The target was the right-handed beta helix domain-containing protein from a Marinimicrobia bacterium.

Target sequence: MRFILILLANICFTMSLQEAYNNASSFEEYDKYIILEPGQTYYGGLGIYEGDVFIDCKGSIIDLQNQNGIWIYADEDYLASLDIQYCNIINGAYYGISYSGISSGSVTNCNFYNNDIGIKPFDYSQVDIENCNFIDNLSYGLGIIGEYASVTINYSNSWGSENGDYWENCPG

Starting minibinder sequence: MKKDKFDPREDTKSIFENANFGDKISVQMLSAILKRFKSSGVSTVDVGGKKVPISDILKILDELLKQ

Backbone model:
């Protein structure tokens, strides 16, 4: 009976993304290794300003609640990265994920719905994007700011693309 | 040739433009980054074309984090 009550309480409560990050342990090359629960919704964004972070949402939803998204900042004194996969990132007022400074990472098998900008790399960030869908984002799916960000993007061909791996909702 | 390293003073404007003071994540990020600049010997940053002491900005951010 104790285990059933604990399980029901967990079903009734949703964790914030910040709490998942705070409770995460290191694993392999990552300082924070985060595995989310399928079928859950996690609320709110996250600020990453040091360390190498991994997030596997396992198909769960990150609902940004019309507020800030996930912001990664790095400089030469404090390196930071985010590798994130299998997430549904929705309702970001400004962006879903933003890479800034010299931050780096990968965004793989993620969907970005109803954000202002799905992924926003700028400064000297380096981002590899693979198998992502951008749906109904207000300004851009992928919005690269400035001249120095290094971004690669590979699509699954869904229709009509002559040149293979294009993301068709890019700015320009 | 491109610069070898990111210079936070040259790119501070882009960081402030990425922040929203009404958002707790933005306030936390700005506070963390500015504390690091201060620790590295930077005393002022450019905000809207004016040099502003980092300590003054941190006061405001610390008040926002209390709420």
């Amino acid at each position: 009976m104790r285990f059933i009550l604990i399980l029901l309480a967990n079903i009734c409560f949703t964790m914030s993304l910040q709490e998942a990050y705070n409770n995460a342990s290191s694993f392999e090359e990552y300082d924070k290794y985060i595995i989310l629960e399928p079928g859950q919704t996690y609320y709110g964004g996250l600020g990453i300003y040091e360390g190498d972070v991994f997030i596997d949402c396992k198909g769960s939803i990150i609902d940004l609640q019309n507020q800030n998204g996930i912001w990664i900042y790095a400089d030469e004194d404090y390196l930071a990265s985010l590798d994130i996969q299998y997430c549904n990132i929705i309702n970001g007022a400004y962006y879903g994920i933003s890479y800034s400074g010299i931050s780096s990472g990968s965004v793989t098998n993620c969907n970005f719905y109803n954000n202002d900008i799905g992924i926003k790399p700028f400064d000297y960030s380096q981002v590899d994007i693979e198998n992502c869908n951008f749906i109904d984002n207000l300004s851009y799916g992928l919005g690269i700011i400035g001249e120095y960000a290094s971004v690669t993007i590979n699509y699954s061909n869904s229709w009509g693309s002559e040149n293979g791996d294009y993301w068709e909702n890019c700015p320009g | 040739m491109k610069k070898d390293k990111f210079d936070p003073r040259e790119d501070t404007k882009s960081i402030f433009e990425n922040a929203n003071f009404g958002d707790k994540i933005s306030v936390q990020m700005l506070s963390a980054i500015l504390k690091r600049f201060k620790s590295s010997g930077v005393s002022t940053v450019d905000v809207g074309g004016k040099k502003v002491p980092i300590s003054d900005i941190l006061k405001i951010l610390d008040e926002l984090l209390k709420q």

All structures and binding outcomes described here were predicted by computation rather than measured.

The first candidate carried I15->L, in helix 1 of the binder, where the isoleucine had rested against target Y73. The result was a large predicted gain, and this candidate became the template for further mutations. The leucine kept the contact with Y73 and also reached target W71, while several neighboring contacts shifted. Leucine has the same volume as isoleucine but branches farther from the backbone, a shape that probably let it fit against both aromatic rings.

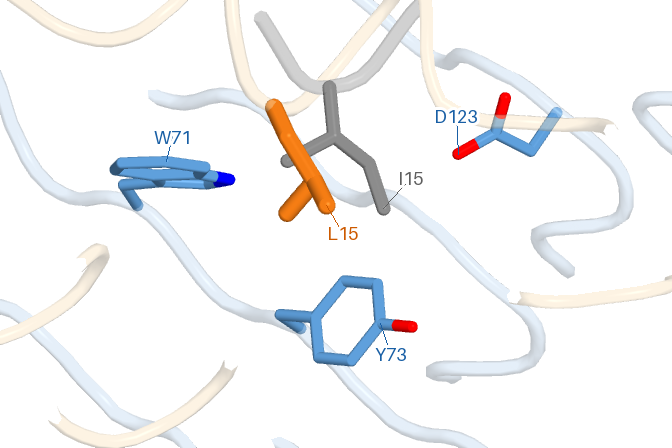
I15->L is shown with target W71, Y73 and D123, with the old side chain in gray, the new one in orange and target residues in blue. Dashes in these pictures mark polar contacts in a single prediction; the text follows the consensus of the predictions, so the two can differ.

The mutation L15->A shortened the leucine that lay against target W71 and Y73. It was strongly disfavored by the calculation, and L15 was retained. Alanine touched only W71, and nearby binder E17 lost its salt bridge to target K120. A lone methyl group was probably too small to cover this aromatic patch. Together with the isoleucine result, this suggested that both size and shape mattered at position 15.

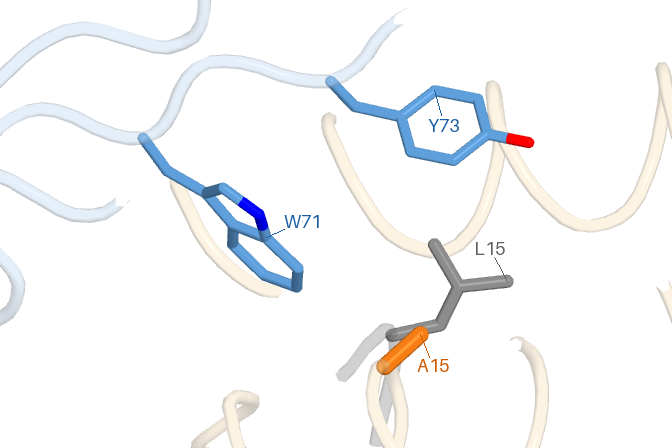
L15->A is shown beside target W71 and Y73.

In helix 2, R36->K replaced an arginine that hydrogen-bonded to the backbone of target Y49 and leaned on target Y78. This was computed to be highly unfavorable, so the arginine stayed. The candidate could not be placed reliably on the target, leaving no new contacts to examine. Since lysine preserved the positive charge, the likely requirement was arginine's longer reach or its flat guanidinium group, which can donate hydrogen bonds in several directions.

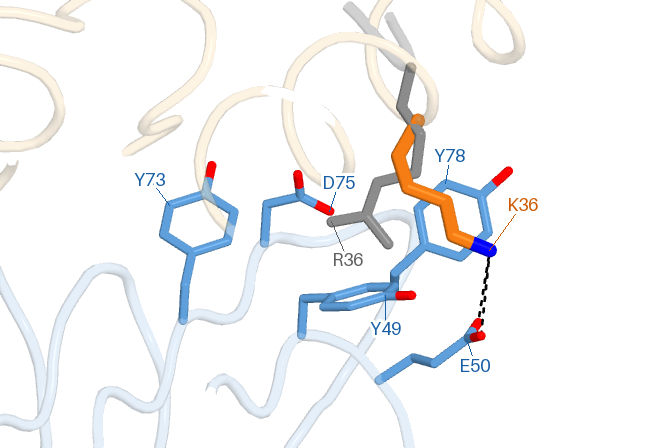
R36->K is shown with target Y49, E50 and Y78.

The next candidate combined M29->Q + S40->R, both in helix 2. The methionine had contacted target G47, Y49, W71, I72 and Y73, whereas the serine had no consistent partner. The pair gave a predicted gain and was carried into the template. Binder Q29 still lay against G47, Y49 and W71, and it added hydrogen bonds to the backbone of target I48 and W71. Binder R40 formed salt bridges with target D75 and D77. An amide satisfying backbone groups and a positive charge meeting an acidic loop were both plausible benefits, but this candidate could not separate them.

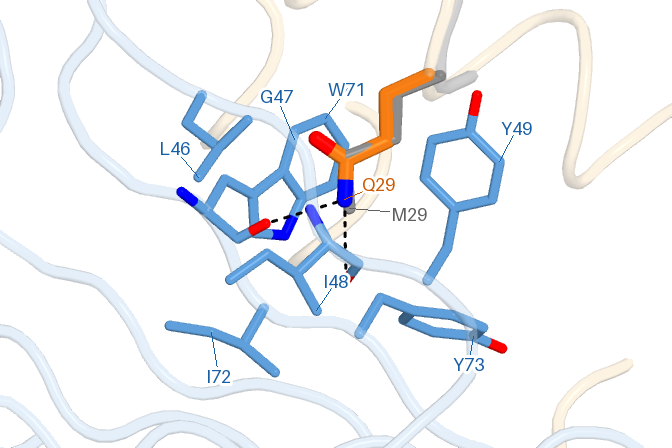
M29->Q is shown among target G47, I48, Y49, W71 and Y73.

Arginines were introduced at three sites in K3->R + L15->R + I25->R. Binder K3, in the N-terminal loop, had only grazed target Y124 and Y148. L15 had sat on target W71 and Y73, and I25, in helix 2, on target G45 and L46. A large predicted loss followed, and none of the mutations was kept. No dependable binding arrangement emerged. Putting charged groups at two nonpolar contacts probably carried a heavy cost in shedding water, although no single mutation could be blamed.

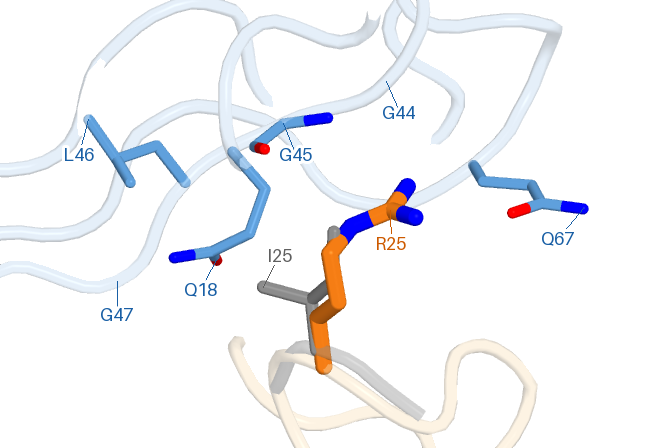
I25->R is shown near target Q18, G45, L46 and Q67.

Another candidate carried D7->N + S14->G + D23->N. Binder loop residue D7 had made no lasting contact, while S14 in helix 1 had touched target F122 and hydrogen-bonded to target D123. D23, in the loop between the helices, had rested on target N68 and bonded to its backbone. The calculation strongly disfavored the combination, and the template stood. N7 remained without a partner, G14 made only glancing contacts, and N23 touched N68 without the hydrogen bond. Glycine was a plausible cause, since it removed the serine hydroxyl and tends to destabilize helices, but it was not tested alone.

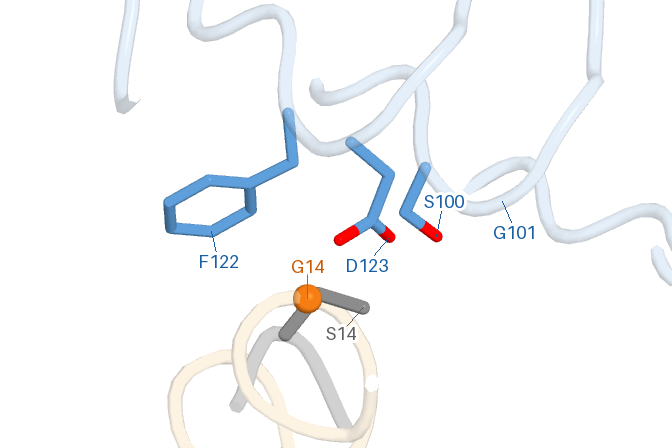
S14->G is shown with target S100, F122 and D123.

The pair P8->K + R36->Y altered a loop proline lying against target D75 and the arginine that engaged target Y49 and Y78 and, in this template, formed a salt bridge with target E50. The candidate was computed to be very unfavorable and was set aside. Its position on the target was too uncertain for contacts to be read. Tyrosine could not replace the salt bridge, and the result fitted the earlier sensitivity of position 36, though losing the rigid proline may also have mattered.

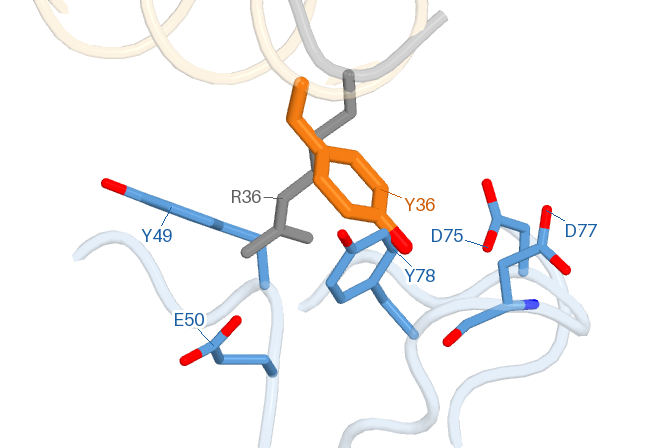
R36->Y is overlaid on the template's pose, with target Y49, E50 and Y78.

In A19->L + I25->L + Q29->Y, the loop alanine had touched target W71 and the isoleucine target G45 and L46. The glutamine had bonded to the backbone of target I48 and W71. The outcome was a predicted loss, leaving the template unchanged. Binder L19 still met W71, but L25 found no steady partner. Y29 lay against target L46, G47, Y49 and W71 and bonded to the G47 backbone instead. That bond may not have made up for the glutamine's bonds and the packing lost at position 25.

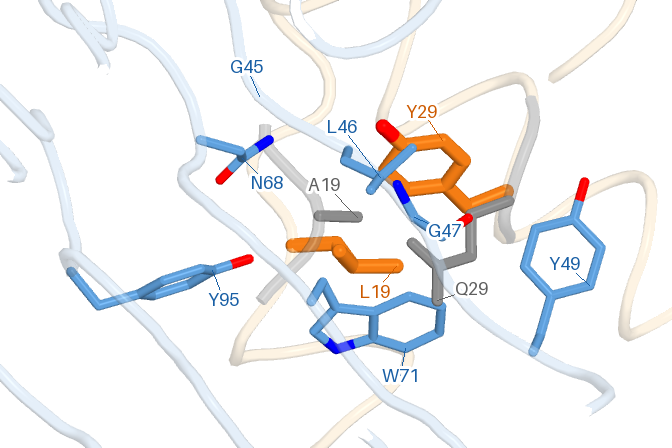
Q29->Y and A19->L are shown with target L46, G47, Y49 and W71.

The candidate P8->R + Q29->F replaced the proline next to target D75 and the glutamine bonded to target I48 and W71. It was heavily disfavored by the calculation and was not kept. Binder R8 made no persistent contact, and binder F6 also lost touch with D75. F29 spread across target G47, I48, Y49, W71 and Y73 but formed no hydrogen bonds. Broader nonpolar contact apparently did not offset the missing amide, the disturbed loop, or both.

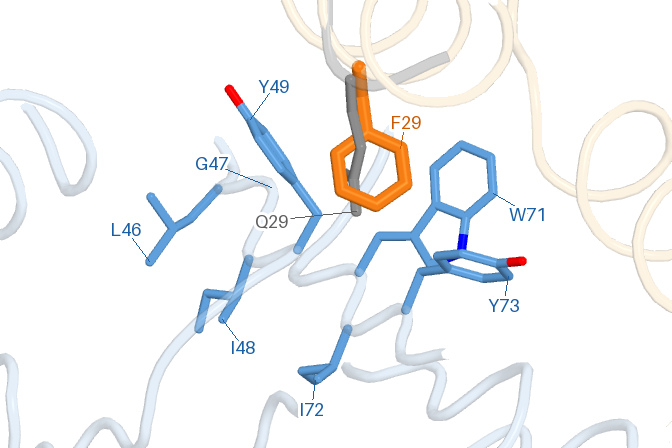
Q29->F is shown against target G47, I48, Y49, W71 and Y73.

F6->W + Q29->V changed the same glutamine along with a loop phenylalanine nestled among target Y73, D75, G101, I102, D123 and Y124. The predicted loss was large, and both template residues stayed. The tryptophan kept those neighbors except D123, while the valine touched only target Y49 and W71. Either a bulkier ring at position 6 or a shorter, nonpolar side chain at position 29 could have been responsible.

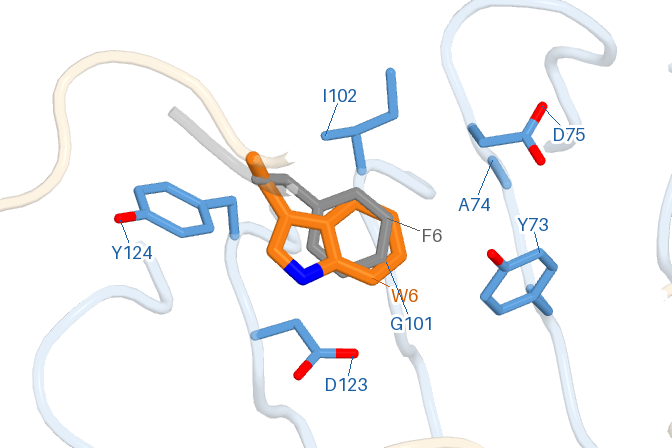
F6->W is shown among target Y73, D75, I102, D123 and Y124.

Q29->V was then made alone, removing the side chain that lay on target G47, Y49 and W71 and bonded to the I48 and W71 backbone. It was computed to be strongly unfavorable, and Q29 was retained. Valine touched Y49 and W71 but lost G47 and the hydrogen bonds, so reach and polarity both seemed important. Its modest helix propensity may have added to the cost. This mutation was enough to account for a large loss in the preceding candidate, which left the effect of F6->W unresolved.

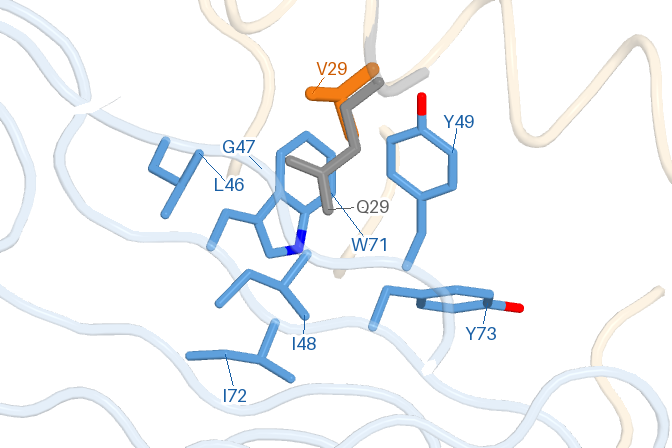
Q29->V is shown with target G47, I48, Y49 and W71.

The combination K5->F + S14->P + R40->Q spanned the N-terminal loop and both contacting helices. Binder K5 had brushed target Y124, S14 had engaged target F122 and D123, and R40 had paired with target D75 and D77. A large predicted loss ruled the candidate out. The binder settled in a different pose, with F5 on target I145, P14 lacking a stable contact, and Q40 bonded to target K120 and touching F122. Proline may have distorted helix 1 while the loss of the salt bridges released helix 2.

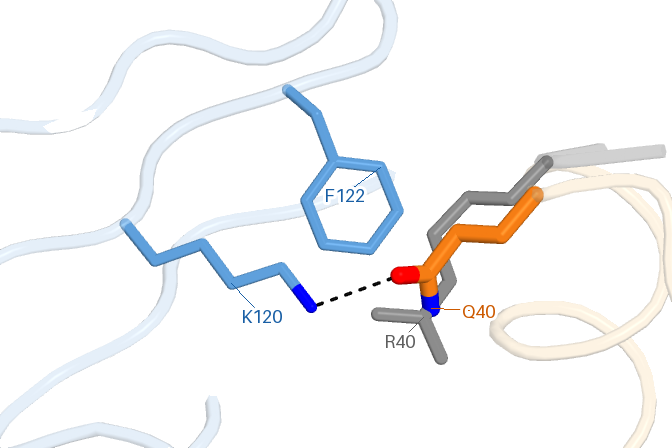
R40->Q is shown with target K120 and F122, with the template overlaid on the candidate's pose.

The single mutation I25->Q put a polar side chain where isoleucine had contacted target G45 and L46. It was computed to be roughly neutral, and the template kept I25. Glutamine held on to L46 but not G45, and elsewhere binder K3 gained a backbone hydrogen bond with target Y148. Position 25 therefore did not appear to need a strictly hydrophobic residue, perhaps because glutamine's methylene groups supplied enough packing.

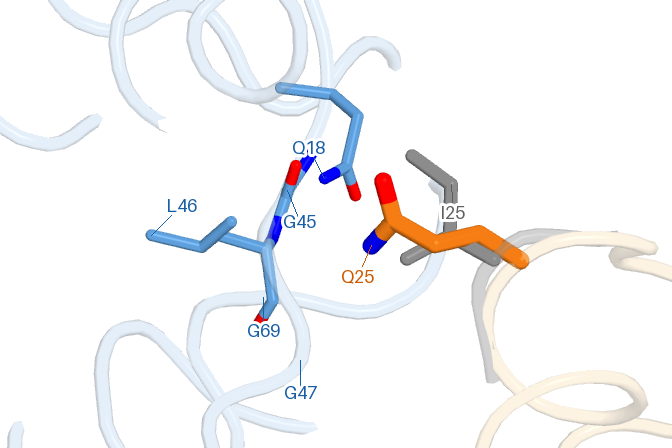
I25->Q is shown beside target Q18, G45 and L46.

I25->E placed an acid at the same contact with target G45 and L46. The calculation disfavored it, and isoleucine again stayed. Glutamate left both residues and only skimmed target Q18, while binder S26 lost its contact with target W71. Because glutamate and glutamine are nearly the same shape, charge was the likely difference: a carboxylate is costly to draw out of water without a complementary partner.

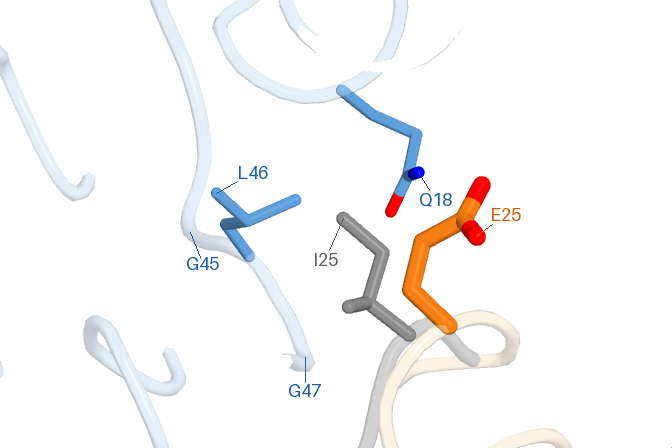
I25->E is shown beside target Q18, G45 and L46.

In E17->D + D23->N + F37->H, the helix 1 glutamate had formed a salt bridge with target K120 and touched target F122. The loop aspartate had bonded to the backbone of target N68, and the helix 2 phenylalanine had lain at the fringe of target Y73 and D75. The candidate was favored by the calculation and became the template. Binder D17 kept F122 without the salt bridge, N23 kept N68 without the hydrogen bond, and H37 remained peripheral. These contacts did not explain the gain. The result did make D23->N a less likely cause of the earlier loss with D7->N + S14->G + D23->N.

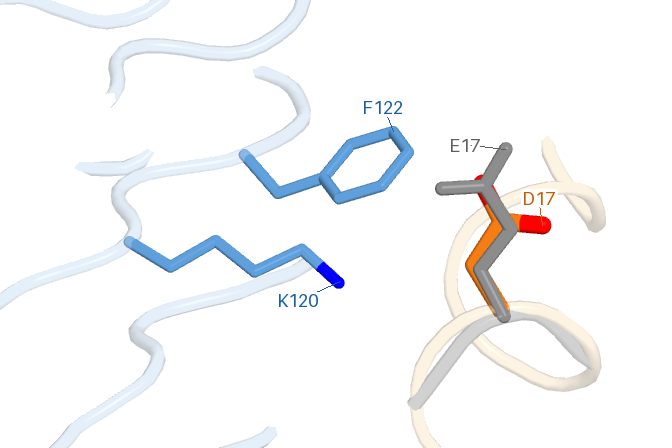
E17->D is shown with target K120 and F122.

The candidate N18->S + I25->Q + Q29->T included a helix 1 asparagine that lay on target W71 and Y95, hydrogen-bonded to target S98 and K120, and made backbone hydrogen bonds with target N68 and Y95. Binder I25 had touched target G45 and L46, and Q29 had bonded to target I48 and W71. The set produced a large predicted loss and was dropped. S18 retained the aromatic contacts but only the bond to Y95, and T29 kept its packing without the backbone bonds. Although Q25 gained a bond to N68, the shorter residues at 18 and 29 probably could not reach their former polar partners.

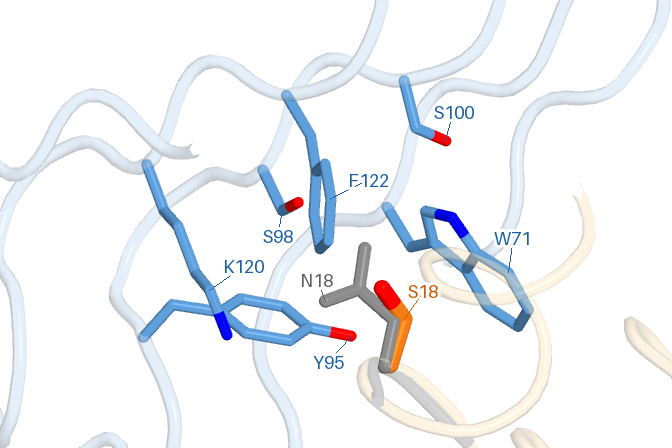
N18->S is shown among target W71, Y95, S98 and K120.

N18->Q + R36->W lengthened the asparagine bonded to target N68, Y95, S98 and K120 and replaced the arginine that met target Y49, E50 and Y78. The pair was computed to be highly unfavorable, and the template was kept. No trustworthy model of the complex resulted. An extra methylene may have misplaced the amide, and tryptophan could not supply arginine's charge, but the two effects were not separated.

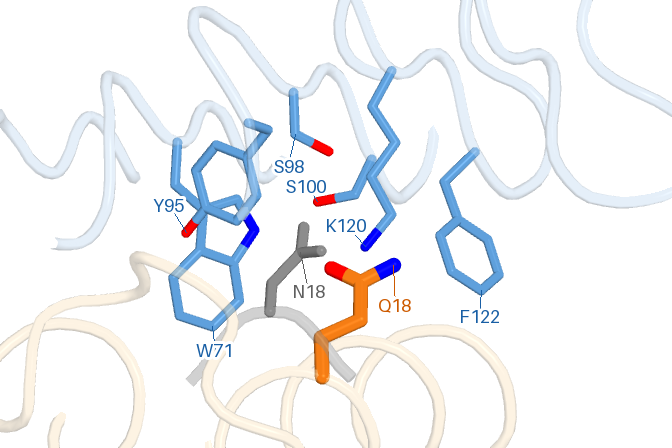
N18->Q is overlaid on the template's pose, with target W71, Y95, S98 and K120.

The best design overall carried I15->L + E17->D + D23->N + M29->Q + F37->H + S40->R. It showed a large predicted gain over the starting binder, and its interface was modelled with confidence.

Final sequence: MKKDKFDPREDTKSLFDNANFGNKISVQQLSAILKRHKSRGVSTVDVGGKKVPISDILKILDELLKQ

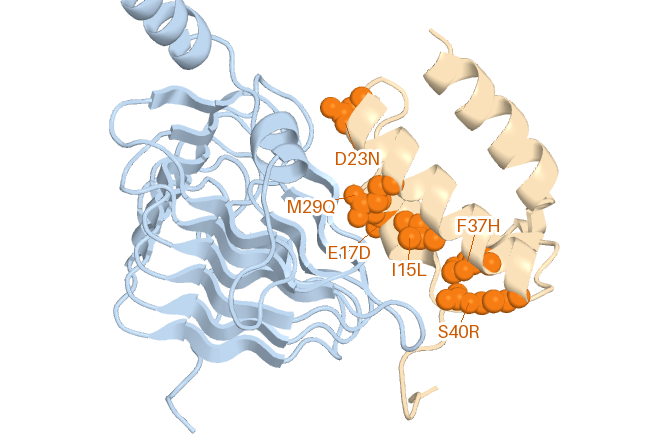
The final complex is shown with the target in pale blue, the binder in pale orange and side chains that differ from the start as orange spheres.

The predictions favored a binder that covered the target's aromatic surface and met the polar groups around it. The clearest evidence, from single mutations, supported leucine at binder position 15 across target W71 and Y73, glutamine at 29 bonding to the target backbone at I48 and W71, and arginine at 36 beside target Y49, E50 and Y78. Other features of the favored interface were changed only in combinations and were less certain. These were binder F6 among target Y73, I102 and Y124, S14 bonded to target D123, N18 bonded to target S98 and K120, and R40 paired with target D75 and D77. Position 25 accepted either isoleucine or neutral glutamine.

The predictions argued against alanine or a return to isoleucine at 15, an acid at 25, valine at 29, and even the conservative lysine at 36. They also disfavored combinations that put glycine or proline at 14, resized N18, placed arginines at 15 and 25, or introduced aromatic rings at 29 or 36. At the central positions, the favored side chain needed the length and shape to reach its partners as well as suitable charge or polarity.